Antibody Fv design against Latilactobacillus thioredoxin

Target, thioredoxin from Latilactobacillus: MIQTVTEQNIASFVQTQPLVILDFWADWCAPCRIMTPMITELHEQLADQFGLGTVDVEDQAALAEQYAIQSVPTLLIFKNGQATEKVTGAFPKEKLKRYLDKKIAEM

Starting Fv, with heavy and light chains each numbered sequentially: VH: QVELVQSGAEVKKPGESLKISCKGSGYSSNVFDDGWVRQAPGKGLEWMGEIDLETSVTEYSPSFQGQVTISADKSISTAYLQWSSLKASDTAMYYCARESISIGTYAYWGQGTLVTVSS VL: DIALTQPASVSGSPGQSITISCTGTSSDIEDYSYVSWYQQHPGKAPKLMIYEESKRPSGVSNRFSGSKSGNTASLTISGLQAEDEADYYCSSVNLYINRYVFGGGTKLTVL

This is the structural model for those sequences.
């Protein structure tokens, strides 16, 4: 399940699975047009192993500020409801899969 | 902070094997892969491939697939580049580099290992 | 196949600005890649100067700037100094196929 994340639902959403990943993006972000479909596809392949949320930084400026999101795309990793890691920049697909597999294995 | 220290220069003959090393030290956030880059004398940089030190998963440039072996020993933070049978055309400087700041970005480089293959 | 074209050489006088171009296909530069720039002095390892088209790592002078427009990336060096004389390489990584490529390199001469 992929969730559109806002200030109103983030606290609940990050508690829904042990591993939750938030993809911070914007319409003006060309690399985000590559990144969001990639992580969406990989989430379909790995769906039972992490929750995926998307955060539009233009709509959710307060969330971006709260987590010090200074550029997009950025993945924010939540383990057991706590933000633990932030990775900026788009990934080549094979690297993204390896990164996700590592985060899943850390659980 | 991060340092990559490569093994010393090598002088070899065609047909000999060789394994060169790149030992990393220091800490860097967002460390993903270590890459190998060739530079033939008077020529430009060529990406050979890369390895994830944690998992040993490798990627090769199509030009180098089957020509070399990239490997790692996580316990000593070391990556390796290996030939089973050297050719004279393998004469080059070989750099290791570490992807750190951002994906696709080699932020740290070793000093290079000169490999000379001649009869 | 991915190919990044750079001019073989450029030159400038101290204090001037120069620009080095790096041109590929739209899949190499525009839509599916990040571009970086590396400086290499003779006998030395390359040094990262610009990443993600326009970002500078810590410790790199703000005289170095980068940009991308269409399928061309550019490195601009302002206030040219003698120590800027070096070879400069662009690189691109294709974000779908995890393929890295370097441009052929540009020799900068400071006259």
């Amino acid at each position: 399940m992929i969730q559109t994340v806002t200030e109103q639902n983030i606290a609940s959403f990050v508690q829904t699975q042990p591993l939750v990943i938030l993809d911070f993006w914007a319409d003006w972000c060309a690399p985000c047009r590559i990144m969001t479909p990639m992580i969406t596809e990989l989430h379909e392949q790995l769906a039972d192993q992490f929750g995926l949320g998307t955060v539009d930084v233009e709509d959710q400026a307060a969330l971006a500020e709260q987590y010090a999101i200074q550029s997009v795309p950025t993945l924010l990793i939540f383990k057991n409801g706590q933000a633990t890691e932030k990775v900026t920049g788009a990934f080549p697909k094979e690297k993204l899969k390896r990164y996700l597999d590592k985060k899943i294995a850390e659980m | 902070q991060v340092e990559l220290v490569q093994s010393g220069a090598e002088v070899k003959k065609p047909g000999e094997s060789l394994k060169i090393s790149c030992k990393g030290s220091g800490y860097s956030s967002n460390v993903f892969d270590d890459g190998w880059v060739r530079q033939a004398p008077g020529k430009g940089l060529e990406w050979m491939g890369e390895i994830d030190l944690e998992t040993s998963v490798t990627e090769y440039s199509p030009s180098f697939q089957g020509q070399v072996t990239i490997s790692a020993d996580k316990s000593i933070s070391t990556a390796y580049l290996q030939w089973s049978s050297l050719k004279a055309s393998d004469t080059a400087m070989y750099y290791c580099a570490r992807e750190s700041i951002s994906i696709g970005t080699y932020a740290y480089w070793g000093q290079g290992t000169l490999v000379t293959v001649s009869s | 196949d991915i190919a990044l074209t750079q001019p073989a050489s450029v030159s400038g006088s101290p204090g001037q600005s120069i620009t080095i171009s790096c041109t590929g296909t739209s899949s190499d530069i525009e839509d599916y890649s990040y571009v970086s720039w590396y400086q290499q002095h003779p006998g030395k390892a390359p040094k990262l100067m610009i990443y993600e088209e326009s970002k500078r790592p810590s410790g790199v002078s703000n005289r170095f700037s980068g940009s991308k427009s269409g399928n061309t990336a550019s490195l601009t060096i302002s206030g040219l100094q003698a120590e800027d004389e070096a070879d400069y390489y662009c690189s691109s990584v294709n974000l779908y196929i995890n393929r890295y490529v370097f441009g052929g390199g540009t020799k900068l001469t400071v006259l």

All structures and outcomes here are computed predictions, not measurements.

1. The predicted affinity conferred by light L95F and light Y100W roughly equalled that of the parent sequence, the best design so far. Light L95 had touched target I34, A90, F91 and P92 and made a backbone hydrogen bond with target K93; phenylalanine kept only A90 and P92. Light W100 lost the tyrosine's hydrogen bond to target K95. These losses seemed tolerable, but neither substitution was kept.

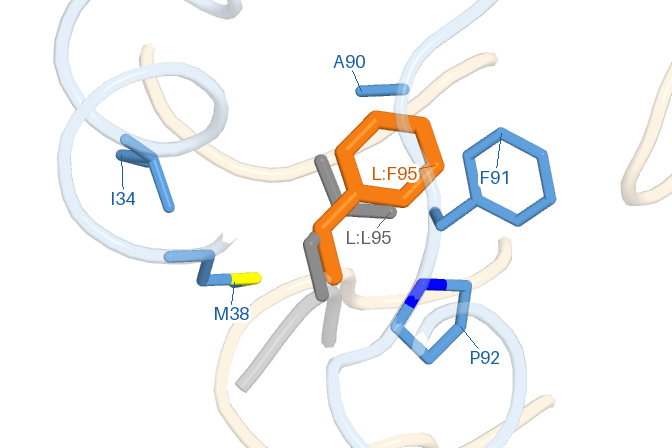
Light L95F beside target I34, M38, A90, F91 and P92, with the old side chain gray, the new one orange and target residues blue. Throughout, dashed lines are the polar contacts of just the one model drawn; only those that persist from model to model count as bonds in the text.

2. Adding heavy N30V and light N98Y produced essentially no change in modelled binding. Heavy V30 reached target E85, V87 and Y99, where asparagine had made no lasting contact. Light Y98 lay against target P92 and K95, as its predecessor had. The added packing brought no evident benefit, and the parent sequence stayed.

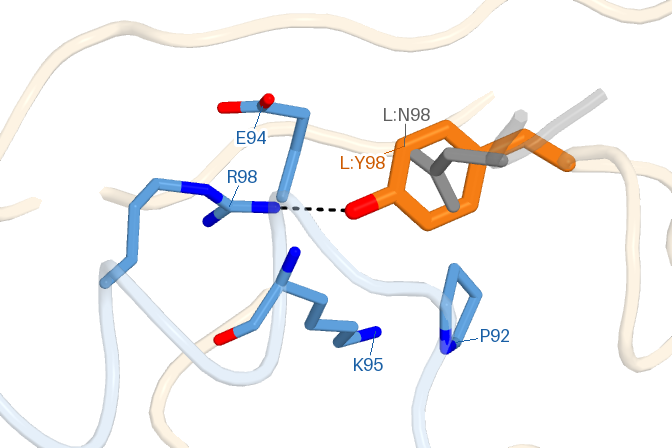
Light N98Y near target P92, E94, K95 and R98.

3. The binder with light D31L and light Y100E was expected to bind about as avidly as the parent sequence, which was retained. Light D31 had only grazed target I34, and neither new residue made a steady contact. The hydrogen bond from light Y100 to target K95 again appeared dispensable.

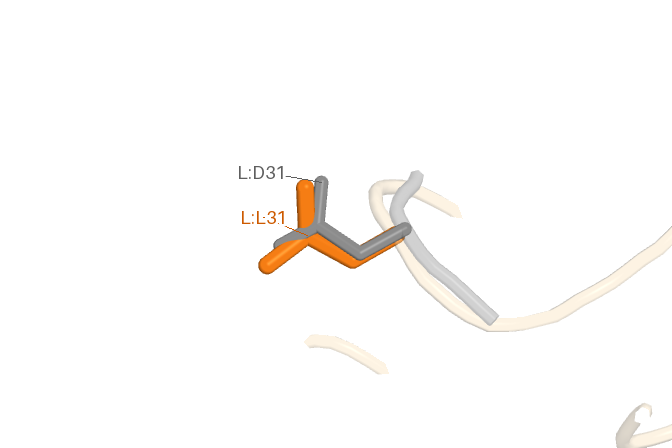
Light D31L, with no target residue close enough to draw.

4. Compared with the parent sequence, the binder carrying heavy V57E, heavy G104E, light Y34D and light Y96M showed a large loss of predicted affinity and was dropped. Heavy V57 had rested on target R98, light Y34 on target P31, G89 and A90, and light Y96 on target I34 and M38. The variant could not be placed reliably, so contacts could not explain the loss.

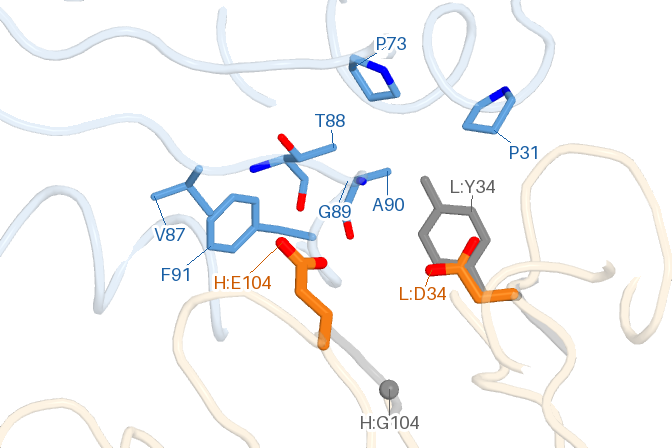
Heavy G104E and light Y34D overlaid on the parent's pose, near target P31, T88, G89, A90 and F91.

5. Under heavy E50W and heavy E59H, predicted binding was impaired, and the pair was set aside. Heavy E50 had formed a salt bridge with target K95, while heavy E59 had sat near the like-charged target E94. Losing the bridge may have outweighed any relief of repulsion, although the new pose was too uncertain to confirm this.

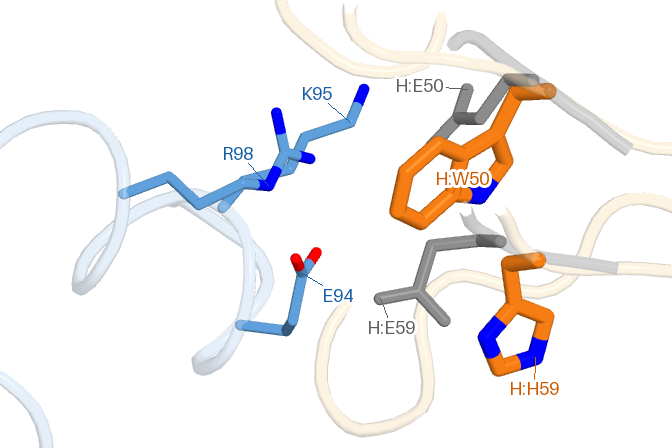
Heavy E50W and E59H with target E94, K95 and R98.

6. The computed affinity conferred by heavy D33Q and light L95W trailed that of the parent sequence, which stayed. Neutral glutamine could not reproduce the salt bridges from heavy D33 to target K95 and R98, and tryptophan may have crowded the patch around target A90 and P92. No dependable pose emerged, and the two effects could not be separated.

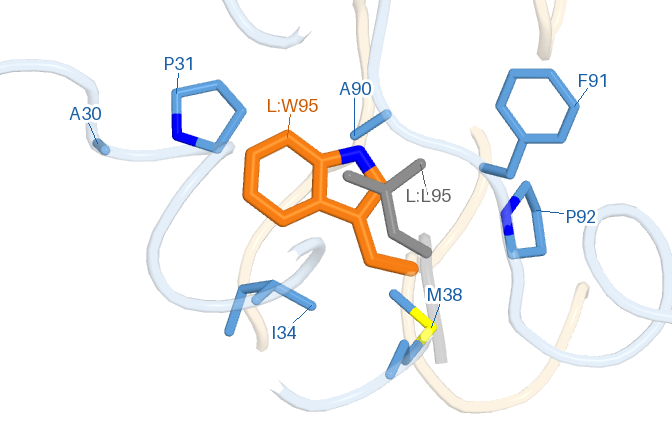
Light L95W near target P31, I34, M38, A90, F91 and P92.

7. Taking on heavy V57D and light Y100L left predicted binding about the same, and neither was adopted. Aspartate kept the valine's packing against target R98 and added a salt bridge to it. Light L100 gave up the hydrogen bond to target K95. Since that loss had been tolerated before, the extra bridge probably added little.

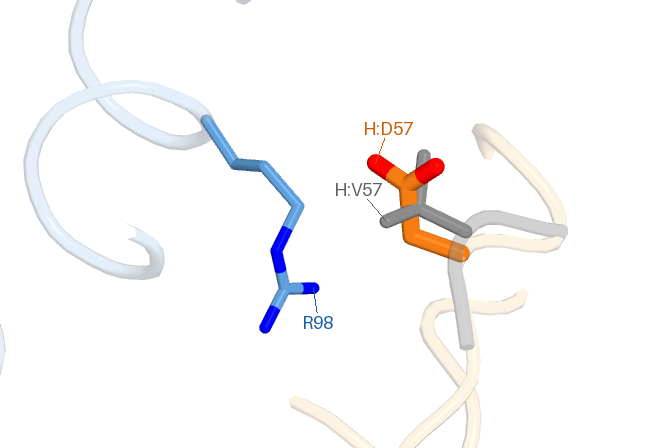
Heavy V57D beside target R98.

8. The binder with heavy D52L and light I97L was predicted to bind far less avidly than the parent sequence and was discarded. Heavy D52 had formed salt bridges with target R98 and K102, whereas light I97 had no stable contact. Removing the acid from beside this basic helix was the likelier cause, though the variant had no trustworthy pose.

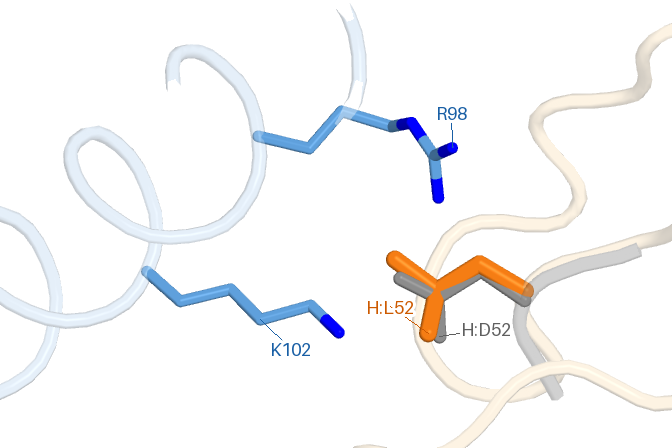
Heavy D52L overlaid on the parent's pose, with target R98 and K102.

9. Relative to the parent sequence, the binder carrying light I29V and light Y32V gained predicted affinity, and both substitutions were carried forward. Light V32 still touched target I34 with a much smaller side chain, while light position 29 made no steady contact before or after. Elsewhere, heavy E54 settled against target K102. These modest changes did not clearly explain the gain.

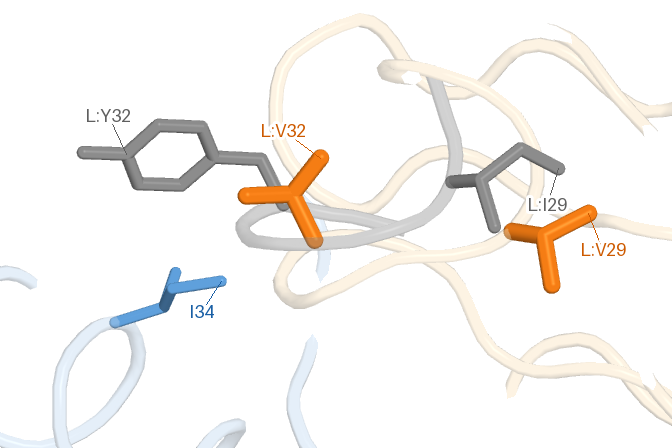
Light Y32V and I29V with target I34.

10. With heavy S102N and light V93L, modelled binding was greatly improved, and this variant became the parent sequence. Heavy S102 had only brushed target T88; asparagine hydrogen-bonded to its backbone. Light L93 reached target P92, which the shorter valine had not. Heavy I101 also gained packing on target Y99, and light L95 took up contact with target F91 as heavy I103 lost it. Extra reach at either substituted position could have helped.

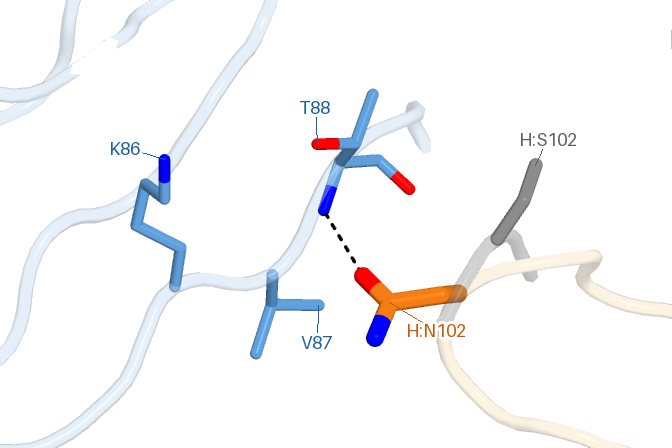
Heavy S102N beside target K86, V87 and T88.

11. The predicted affinity conferred by heavy I101V with light Y34G, N98S and R99E exceeded that of the parent sequence, and all were kept. The pose shifted. Heavy V101 traded packing on target V87 and F91 for E85, kept Y99, and made a backbone-to-backbone hydrogen bond with target T88 as heavy N102 lost its bond there. Light G34 gave up target P31 and A90, light S98 kept target P92 without the bond to K95, and light position 99 stayed out of contact. Heavy F32 gained target V87, and light K55 bonded to the backbone of target Q70. Smaller side chains may have let the Fv reseat along the target's strand.

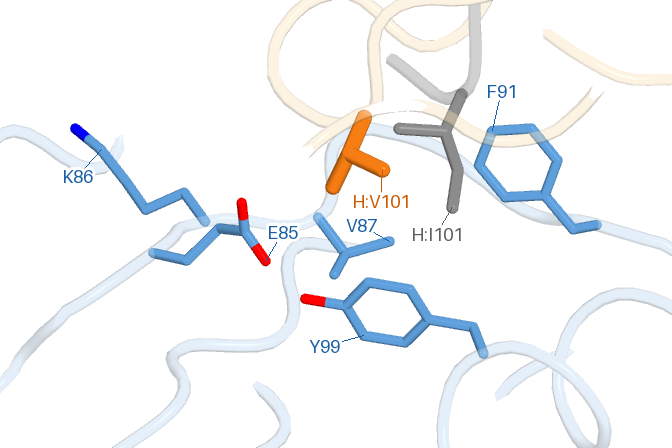
Heavy I101V among target E85, K86, V87, F91 and Y99.

12. Introducing heavy V57Q, V101M and G104W with light L95F resulted in a loss of predicted binding, so the parent sequence stood. Heavy Q57 added a hydrogen bond to target E94, heavy W104 lay against target F91 and K95, and light F95 added target I34 and P92. However, heavy M101 lacked the backbone bond to target T88, and light K55 lost its bond to target Q70. The added bulk may have disturbed the fit.

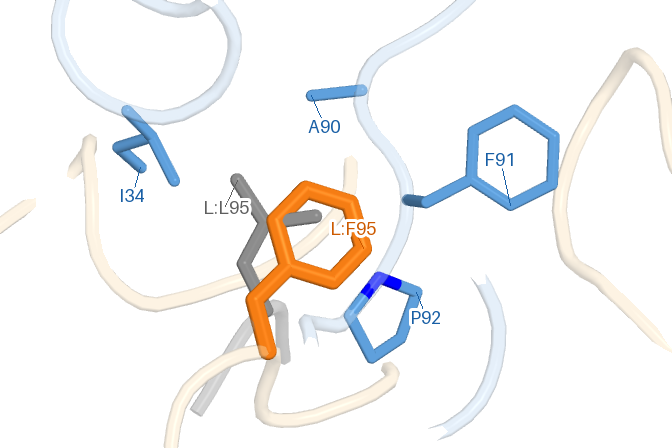
Light L95F with target I34, A90, F91 and P92.

13. The binder with heavy F32L and light S98N was expected to bind about as avidly as the parent sequence and was not pursued. Leucine kept target F91 and Y99 but lost V87 and K95, while light N98 regained its hydrogen bond to target K95. The effects may have been small or may have cancelled.

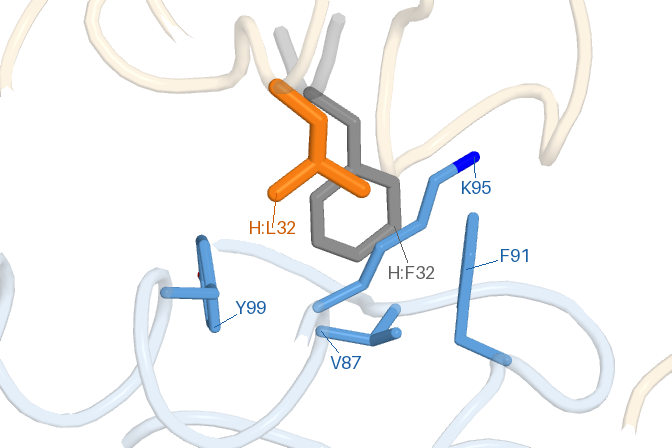
Heavy F32L beside target V87, F91, K95 and Y99.

14. Against the parent sequence, the binder carrying heavy F32I and heavy G104E showed a large loss of computed affinity and was rejected. Isoleucine touched only target K95, abandoning V87, F91 and Y99. Glutamate lay against target T88 and G89 and bonded to the G89 backbone. Lost hydrophobic packing, the cost of partly burying a charge, or both could have been responsible.

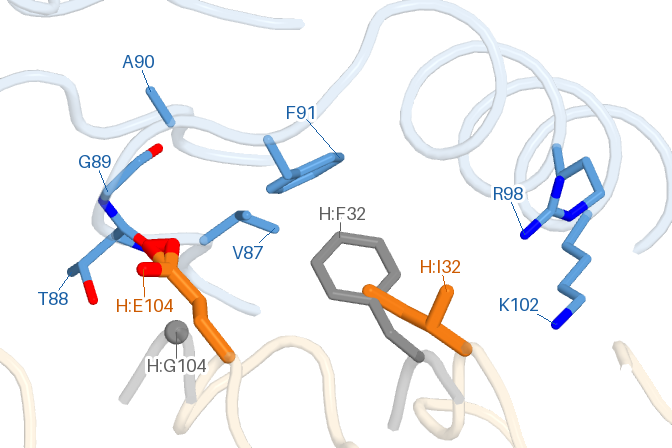
Heavy F32I and G104E with target V87, T88, G89, A90 and F91.

15. Under heavy F32L and light K55L, predicted binding was improved, and both entered the parent sequence. Heavy L32 kept target K95 and Y99 but released V87 and F91. Light L55 stayed against target Q70 without the lysine's hydrogen bond. Heavy E99 gained packing on target K95, and light Y51 on target T88. Heavy F32L had brought no gain in step 13, which hinted at light K55L, but neither step isolated it.

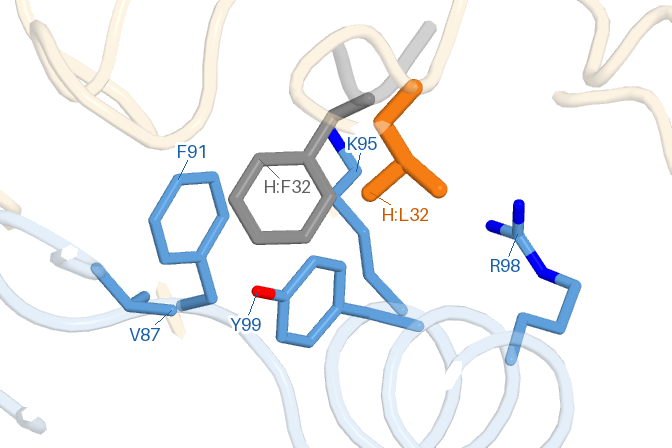
Heavy F32L near target V87, F91, K95, R98 and Y99.

16. The modelled affinity conferred by heavy N30Y, D52T and G104R with light Y51V fell far below that of the parent sequence, which was retained. Heavy N30 had touched target E85, heavy D52 had bridged to target R98, and the framework residue light Y51 had rested on target T88. Removing an acid and adding arginine may have suited this basic site poorly, but no reliable pose was available.

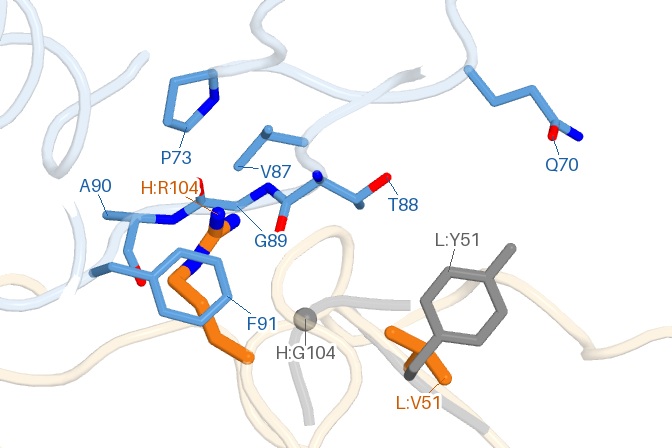
Heavy G104R and light Y51V overlaid on the parent's pose, near target Q70, V87, T88 and F91.

17. Taking on heavy D52W, V57E and G104A with light Y96L resulted in a large loss of predicted binding, and none was kept. Heavy W52 touched target R98 without a salt bridge, and light L96 lost target I34. Heavy L32 and E99 also lost packing on target K95. A new bridge from heavy E57 to target R98 and contact between heavy A104 and target F91 evidently did not compensate.

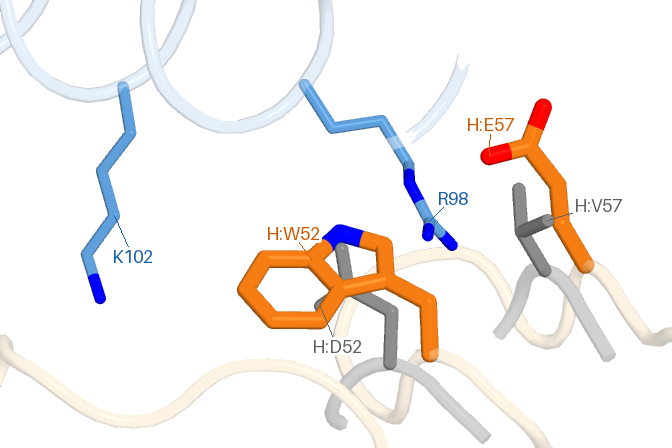
Heavy D52W and V57E with target R98 and K102.

The best design came from step 15 and was predicted to bind far better than the start, with a confidently modelled interface. It carried heavy F32L, I101V and S102N, and light I29V, Y32V, Y34G, K55L, V93L, N98S and R99E.

Final sequence: VH: QVELVQSGAEVKKPGESLKISCKGSGYSSNVLDDGWVRQAPGKGLEWMGEIDLETSVTEYSPSFQGQVTISADKSISTAYLQWSSLKASDTAMYYCARESVNIGTYAYWGQGTLVTVSS VL: DIALTQPASVSGSPGQSITISCTGTSSDVEDVSGVSWYQQHPGKAPKLMIYEESLRPSGVSNRFSGSKSGNTASLTISGLQAEDEADYYCSSLNLYISEYVFGGGTKLTVL

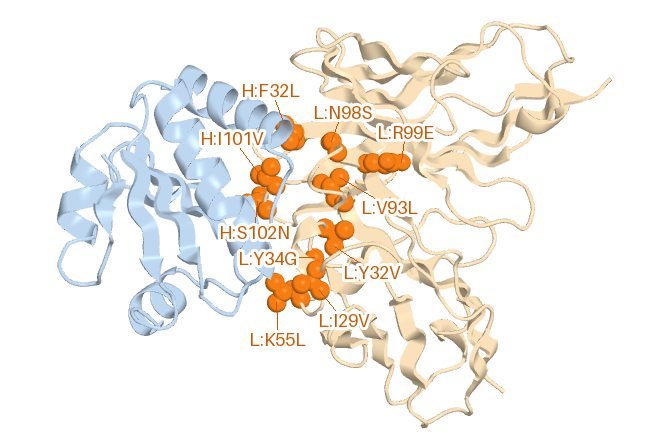
The final complex, with the target pale blue, the binder pale orange and side chains that differ from the start as orange spheres.

The predictions favored acids facing the target's basic helix: heavy D33, E50 and E99 at target K95, and heavy D33 and D52 at target R98. Along the target's strand, they favored compact heavy V101 and polar heavy N102, which ended up hydrogen-bonded to the backbones of target T88 and K86, respectively. Leucines suited the hydrophobic contacts, with light L93 on target P92, light L95 on target A90 and F91, and heavy L32 on target Y99, while light Y96 covered target I34. Light position 100 tolerated varied side chains.

The predictions disfavored every variant that removed the acid at heavy 33, 50 or 52, or gave heavy G104 a side chain. Those substitutions always came with others, so their individual costs remained inferences. Added bulk or extra contacts did not by themselves signal better predicted binding.